The target is a bacterial protein of the family COG1476, predicted transcriptional regulators.

Target sequence: MPRRPSTTAVPEHPVRAHRKRHRYTQAELADLSGVSRHTVMAIEQGDYAPSVHLALRIARLLGTTVEDLFGAHPDAQTTPSTDQTPGDPR

Starting nanobody, numbered sequentially rather than by an antibody scheme: QLQLVETGGGLVKPGGSLRLSCVVSGFTAGRHRMAWVRQAPGKELEWVSSILAVLDEIYYEDSVKGRFTISTDNAKNTLYLQMSSLKPEDTAVYYCARVSYLEKSLDYWGQGTQVTVSS

In silico complex, binder last:
């Protein structure tokens, strides 16, 4: 029996979404950005935080802003969830 | 289909000017690194100029700096090379190309257009 409706997948990283909209492959975006394809893949998976310079270059290539690509979403990224448990042991 | 078509070559006297055009089909020229390269008879390909228009990144070979201007027209999806103060040494077949820096190669290139600078 199904346990519940399928869980919502993690939202596509904004870099991947914008890259595909402009019809860039990962390899093409990497070449234009001056990094390896593995670096672009890691960015799109959320496994690598690019430098400010790289983030700005990618944003310009994709016609958007660093905030749109890498900015904290109130419910998506750096929620300061530890604020409500000051000094509490586990 | 990706296609690059160069036009605008011809015979010109020293000190003259020509404008080369490259009509691009199949991708947006201003969002990729584009280049003009040339090959004189019996010589290897020489990089002339490149542009990544979306980032305003432009390069010129030292021998053409100040005389040649690379640009794109997004509305026509066309790459240009404005050549002025032409010299006999500029005689070559000029090719429009899309560039990969990581592969150090020309991904796509056209048929070329002949520029001849002679008295």
């Amino acid at each position: 029996m199904p346990r519940r409706p399928s869980t919502t997948a993690v939202p596509e990283h904004p870099v991947r979404a914008h890259r595909k909209r402009h019809r860039y492959t990962q390899a093409e975006l990497a070449d234009l950005s001056g990094v390896s394809r593995h670096t672009v893949m890691a960015i799109e998976q959320g496994d690598y935080a690019p430098s400010v310079h790289l983030a700005l270059r990618i944003a310009r290539l994709l016609g958007t802003t660093v905030e749109d690509l890498f900015g904290a979403h109130p419910d998506a990224q750096t929620t300061p969830s530890t604020d409500q448990t000051p000094g509490d042991p586990r | 289909q990706l296609q690059l078509v160069e036009t605008g070559g011809g015979l010109v006297k020293p000190g003259g000017s020509l404008r080369l055009s490259c009509v691009v089909s199949g991708f947006t020229a201003g969002r990729h690194r584009m280049a003009w390269v040339r090959q004189a008879p019996g010589k290897e390909l020489e990089w002339v100029s490149s542009i990544l228009a979306v980032l305003d990144e432009i390069y010129y070979e030292d021998s053409v700096k100040g005389r040649f201007t690379i640009s794109t027209d997004n509305a026509k999806n066309t790459l240009y090379l404005q050549m002025s103060s032409l010299k006999p040494e500029d005689t070559a077949v000029y090719y429009c190309a899309r560039v990969s820096y990581l592969e150090k190669s020309l991904d796509y290139w056209g048929q070329g257009t002949q520029v001849t600078v002679s008295s």

All structures and binding outcomes here are computed predictions, with no experimental measurement behind them.

## Mutant 1: Leu55→Phe

Leu55→Phe in CDR2 sharply reduced predicted binding, so the starting design remained the running best. The leucine had lain against the target's helical Arg57, Arg60 and Leu61, with a backbone hydrogen bond to Arg60. With phenylalanine, the complex could not be modelled reliably, perhaps because the rigid ring did not fit there.

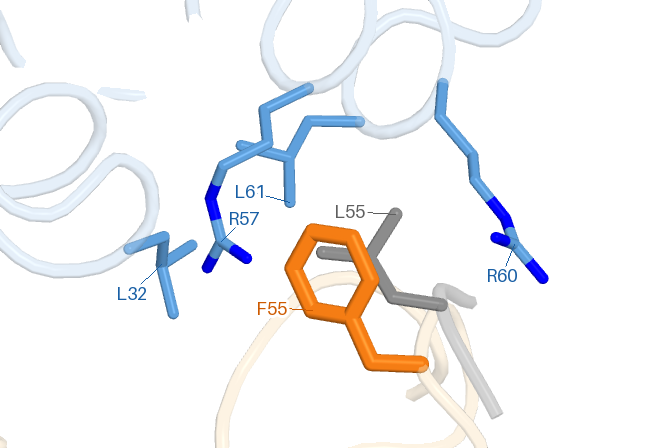
Leu55→Phe, with the old side chain in gray, the new one in orange, and target Leu32, Arg57, Arg60 and Leu61 in blue. Each close-up shows one of several predicted models, with close polar atoms joined by dashes; only those that persist from model to model count as bonds in the text.

## Mutant 2: His32→Phe

His32→Phe in CDR1 improved predicted binding and was carried forward. Both rings rested against target Tyr24 and Glu28. With the partners unchanged, the gain probably came from a less polar ring better suiting the tyrosine and the glutamate's aliphatic stem.

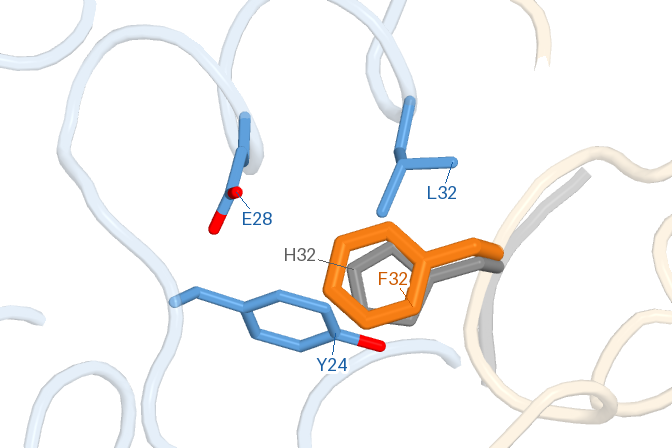
His32→Phe beside target Tyr24, Glu28 and Leu32.

## Mutant 3: Arg31→Val and Ser100→Phe

Together, Arg31→Val in CDR1 and Ser100→Phe in CDR3 greatly reduced predicted binding, and neither was kept. The arginine had hydrogen-bonded to target His22, Tyr24 and the backbone of Leu61; valine offered only a backbone bond and packing at Tyr24. Phenylalanine traded the serine's hydrogen bond to target Asp31 for packing against Ala27 and Asp31. Either substitution, or both, could have been responsible.

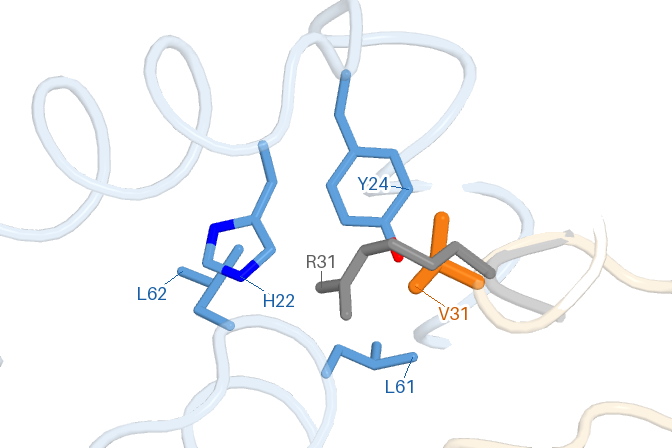
Arg31→Val with target His22, Tyr24, Leu61 and Leu62.

## Mutant 4: Leu106→Ile

Predicted binding improved with Leu106→Ile in CDR3, giving a new running best. Neither residue made lasting contact with the target, so the contacts did not explain the gain.

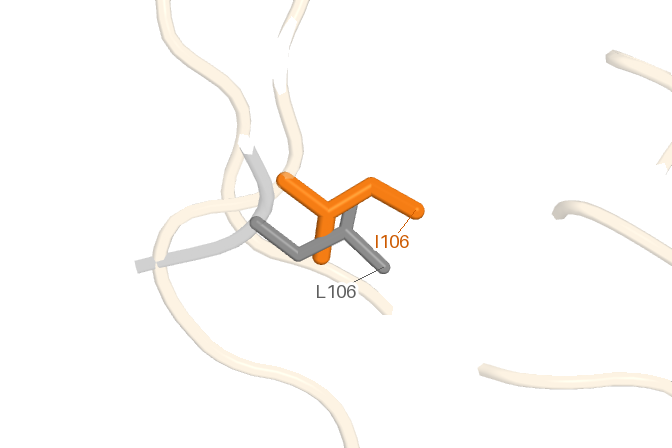
Leu106→Ile, with no target residue close enough to draw.

## Mutant 5: Ser100→Asn

Ser100→Asn in CDR3 reduced predicted binding steeply and was dropped. Serine only grazed target Asp31 in the running best, whereas asparagine pressed against it, and binder Leu55 lost its backbone bond to target Arg60. The larger side chain may have nudged the nanobody out of position.

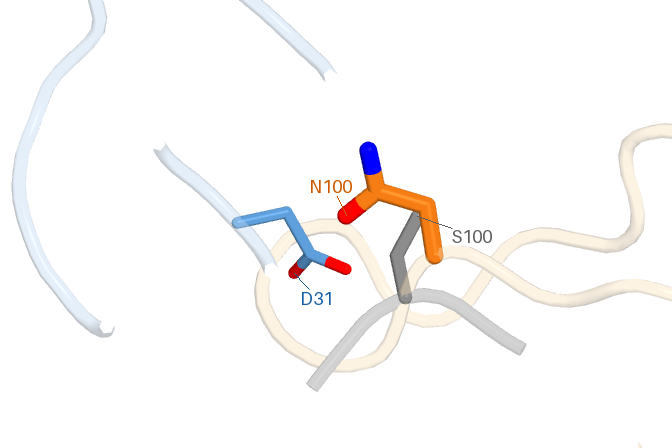
Ser100→Asn next to target Asp31.

## Mutant 6: Leu52→Met

With Leu52→Met in CDR2, predicted binding was reduced, and leucine stayed. Both side chains touched target Leu32. The mutant even added packing, from binder Phe32, Val54 and Tyr101 to target Leu32, Leu61 and Asp31 respectively. These contacts did not account for the loss, though ordering a flexible methionine may have carried a cost.

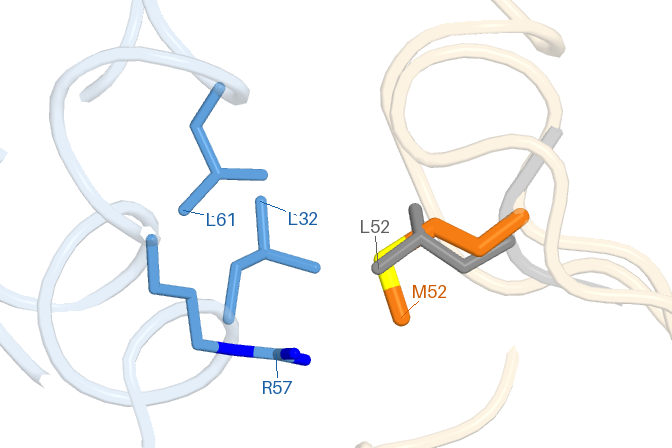
Leu52→Met near target Leu32, Arg57 and Leu61.

## Mutant 7: Arg33→Leu

Arg33→Leu in CDR1 improved predicted binding and joined the running best. The arginine had held its positive charge close to target Arg57, so removing it probably relieved repulsion. Leucine itself only brushed target Leu32, but binder Tyr101 now settled against target Asp31 and Leu32 and hydrogen-bonded to Arg57.

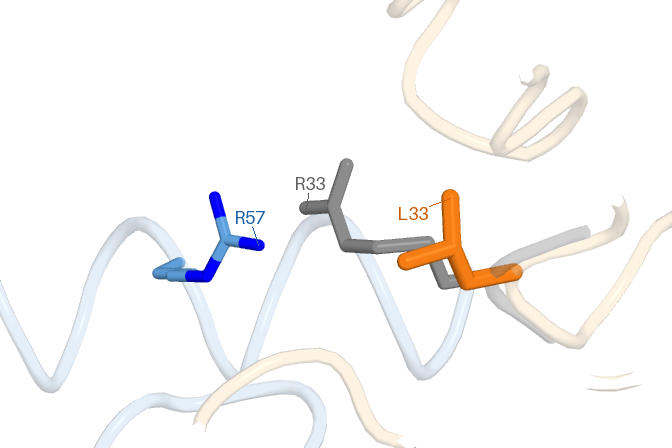
Arg33→Leu beside target Arg57.

## Mutant 8: Glu103→Asp

Glu103→Asp in CDR3 left predicted binding essentially unchanged and was not adopted. Glutamate had made only glancing contact with target Asp31, and the shorter aspartate made none that persisted. With the charge preserved, little seemed to be at stake.

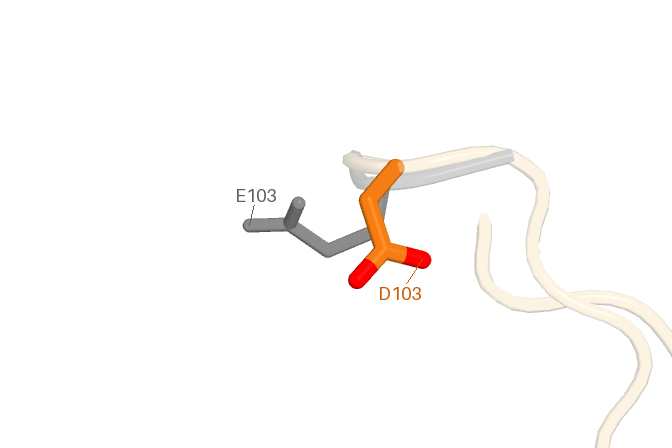
Glu103→Asp, with no target residue near enough to show.

## Mutant 9: Tyr101→Asp

Predicted binding was greatly reduced by Tyr101→Asp in CDR3, and the running best stood. Tyrosine had spanned target Asp31, Leu32 and Arg57, hydrogen-bonding to Arg57 and, through the backbone, to Asp31. The mutant gave no trustworthy binding arrangement. A short carboxylate probably could not replace the ring's packing, and may have been repelled by target Asp31.

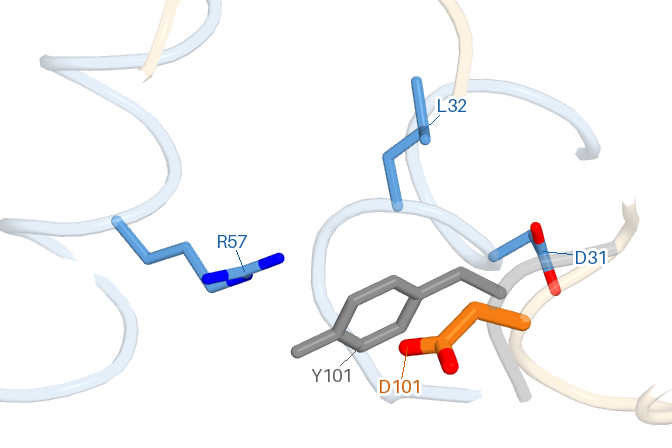
Tyr101→Asp laid onto the earlier design's pose, with target Asp31, Leu32 and Arg57.

## Mutant 10: Tyr101→Glu

Tyr101→Glu reduced predicted binding, less severely than aspartate, and was discarded. The tyrosine's whole network shrank to a faint touch on target Asp31. Even with an extra methylene, an acid appeared a poor substitute for the broad aromatic surface.

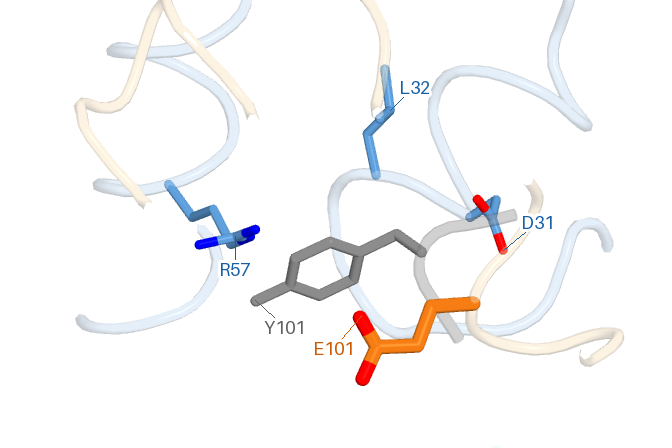
Tyr101→Glu with target Asp31, Leu32 and Arg57.

## Mutant 11: Leu102→Arg

After Leu102→Arg in CDR3, predicted binding was about the same, so leucine was retained. Arginine preserved the backbone bond to target Asp31 and the packing against Asp31 and Gly34. It also reached target Val35 and hydrogen-bonded to its backbone, while binder Tyr101 gained contact with Gly34. The cost of desolvating and ordering arginine may have cancelled these additions.

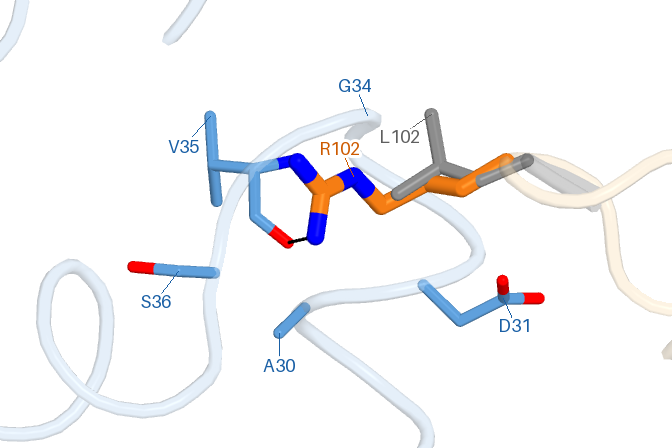
Leu102→Arg alongside target Asp31, Gly34 and Val35.

## Mutant 12: Leu55→Glu

Leu55→Glu in CDR2 brought a large reduction in predicted binding and was rejected. Leucine had nestled against target Arg60 and Leu61, with its backbone bond to Arg60, whereas the mutant could not be placed with confidence. Despite the nearby arginines, this site seemed to favor aliphatic packing over a complementary charge.

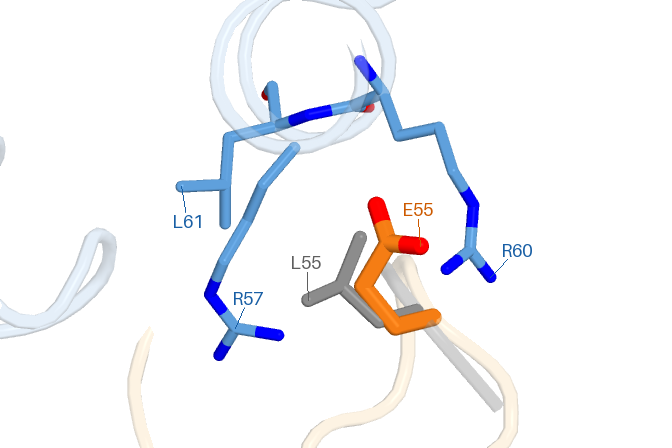
Leu55→Glu laid onto the earlier design's pose, with target Arg57, Arg60 and Leu61.

## Mutant 13: Gly26→Asn and Asp107→Leu

Combining Gly26→Asn in CDR1 with Asp107→Leu in CDR3 improved predicted binding, and both were carried forward. The glycine had skimmed target Arg23, but neither the old aspartate nor the new residues engaged the target consistently. Binder Tyr101 gained contact with target Gly34 and lost its hydrogen bond to Arg57. These shifts gave no clear explanation, and neither substitution could be credited alone.

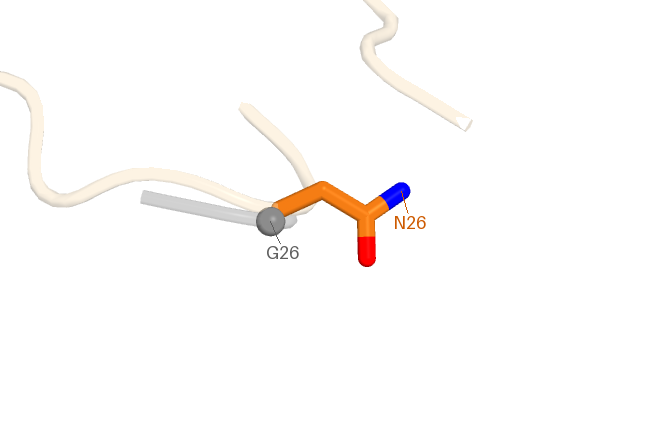
Gly26→Asn, with no target residue close enough to appear.

## Mutant 14: Ser100→Asn

On the updated running best, Ser100→Asn reduced predicted binding, less steeply than before, and serine stayed. Both residues hydrogen-bonded to target Asp31, while neighboring binder Tyr101 regained its bond to target Arg57 and left Gly34. The two asparagine results suggested that small size mattered here, beyond the ability to hydrogen-bond.

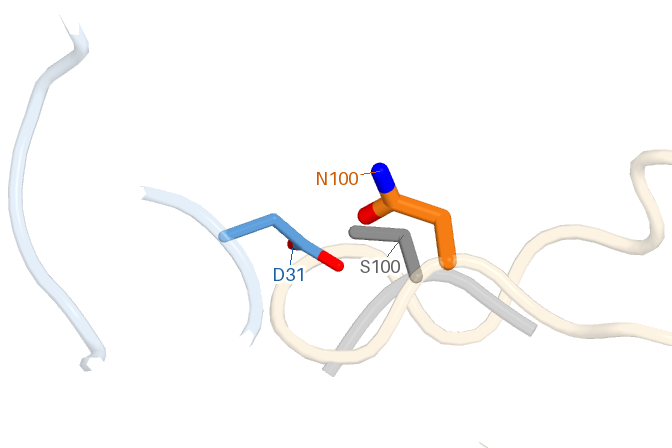
Ser100→Asn beside target Asp31.

## Mutant 15: Arg31→Leu

Arg31→Leu in CDR1 reduced predicted binding and was not kept. Leucine maintained the packing against target His22 and Tyr24 and the backbone bond to Tyr24. Its nonpolar side chain could not supply arginine's hydrogen bonds to His22 and the target's Leu61 backbone, which probably explained the loss.

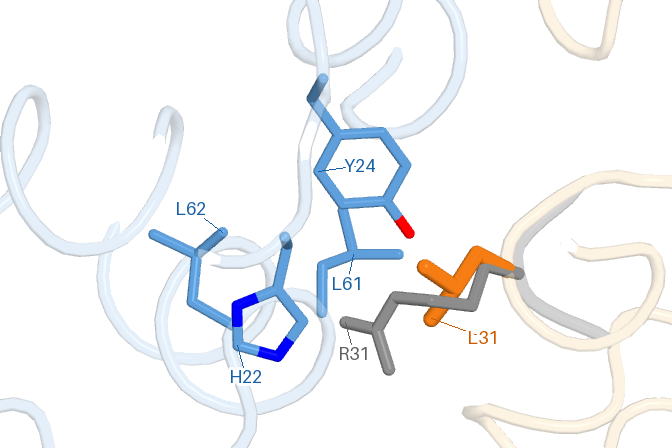
Arg31→Leu among target His22, Tyr24, Leu61 and Leu62.

## Mutant 16: Arg31→Tyr

Predicted binding was reduced with Arg31→Tyr, leaving the running best in place. The ring lay against target His22 and Tyr24, and the backbone bond to Tyr24 survived. Its hydroxyl replaced neither hydrogen bond to target His22 or Leu61, suggesting that arginine's reach and donor geometry mattered.

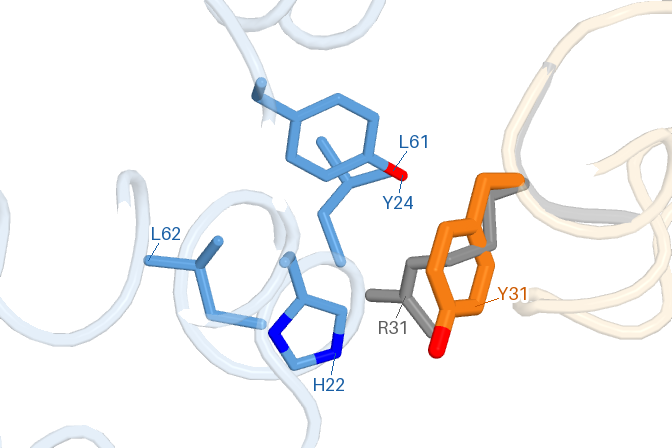
Arg31→Tyr with target His22, Tyr24, Leu61 and Leu62.

## Mutant 17: Tyr101→Glu

Repeated in the current background, Tyr101→Glu reduced predicted binding and was set aside. Glutamate held the backbone bond and packing at target Asp31 but gave up Leu32, Gly34 and Arg57. Binder Phe32 also lost touch with target Leu32. Holding Asp31 alone was apparently no match for the ring's wider coverage.

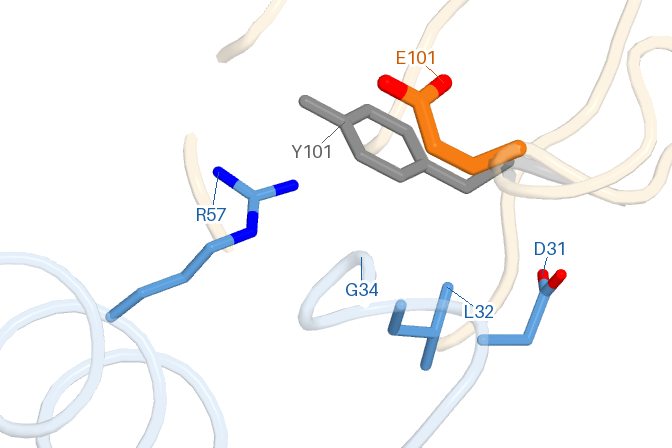
Tyr101→Glu near target Asp31, Leu32, Gly34 and Arg57.

## Mutant 18: Arg31→Trp

Arg31→Trp reduced predicted binding, so arginine remained. Tryptophan kept the packing against target His22 and Tyr24 and the backbone bond to Tyr24, but lacked the hydrogen bonds to His22 and the Leu61 backbone. A larger ring did not seem to compensate for them.

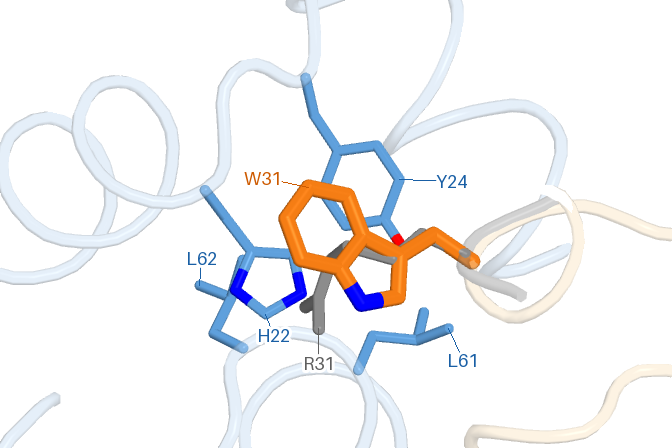
Arg31→Trp beside target His22, Tyr24, Leu61 and Leu62.

## The best design

Mutant 13 was the best overall, carrying Gly26→Asn, His32→Phe, Arg33→Leu, Leu106→Ile and Asp107→Leu. Its predicted binding was greatly improved over the start, and its interface was modelled with confidence.

Final sequence: QLQLVETGGGLVKPGGSLRLSCVVSNFTAGRFLMAWVRQAPGKELEWVSSILAVLDEIYYEDSVKGRFTISTDNAKNTLYLQMSSLKPEDTAVYYCARVSYLEKSILYWGQGTQVTVSS

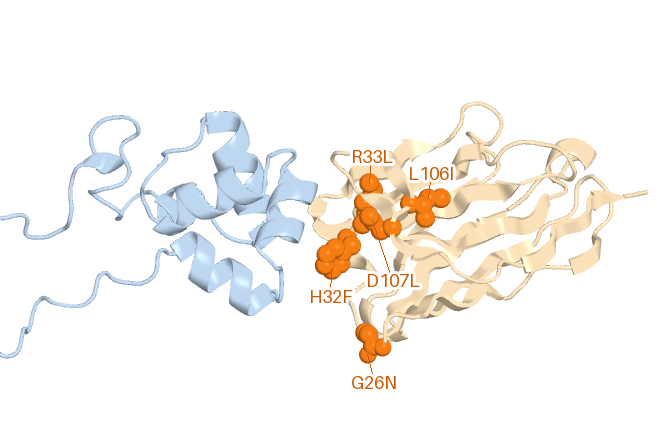
The whole final complex, with the target in pale blue, the binder in pale orange, and side chains that differ from the start as orange spheres.

## What this target wants from a binder

In CDR1, the predictions favored arginine at 31, hydrogen-bonding to target His22 and the Leu61 backbone; phenylalanine at 32, against target Tyr24, Glu28 and Leu32; and neutral leucine at 33. In CDR2, they preferred leucine at both 52 and 55, covering target Leu32 and the helix from Arg57 to Leu61. In CDR3, they favored a small serine at 100 and a broad tyrosine at 101, gathered around target Asp31 with either leucine or arginine at 102.

Binder Glu57 and Arg98 formed salt bridges with target Arg57 and Glu28, and binder Val54 touched target Leu61, although none was varied. Away from the contacts, the binder's Ile106 and the Asn26/Leu107 pair were favored for unclear reasons.

The predictions argued against a positive charge at binder position 33, acids at 55 or 101, phenylalanine at 55, methionine at 52, asparagine at 100, and giving up the side-chain hydrogen bonds at 31 for packing alone.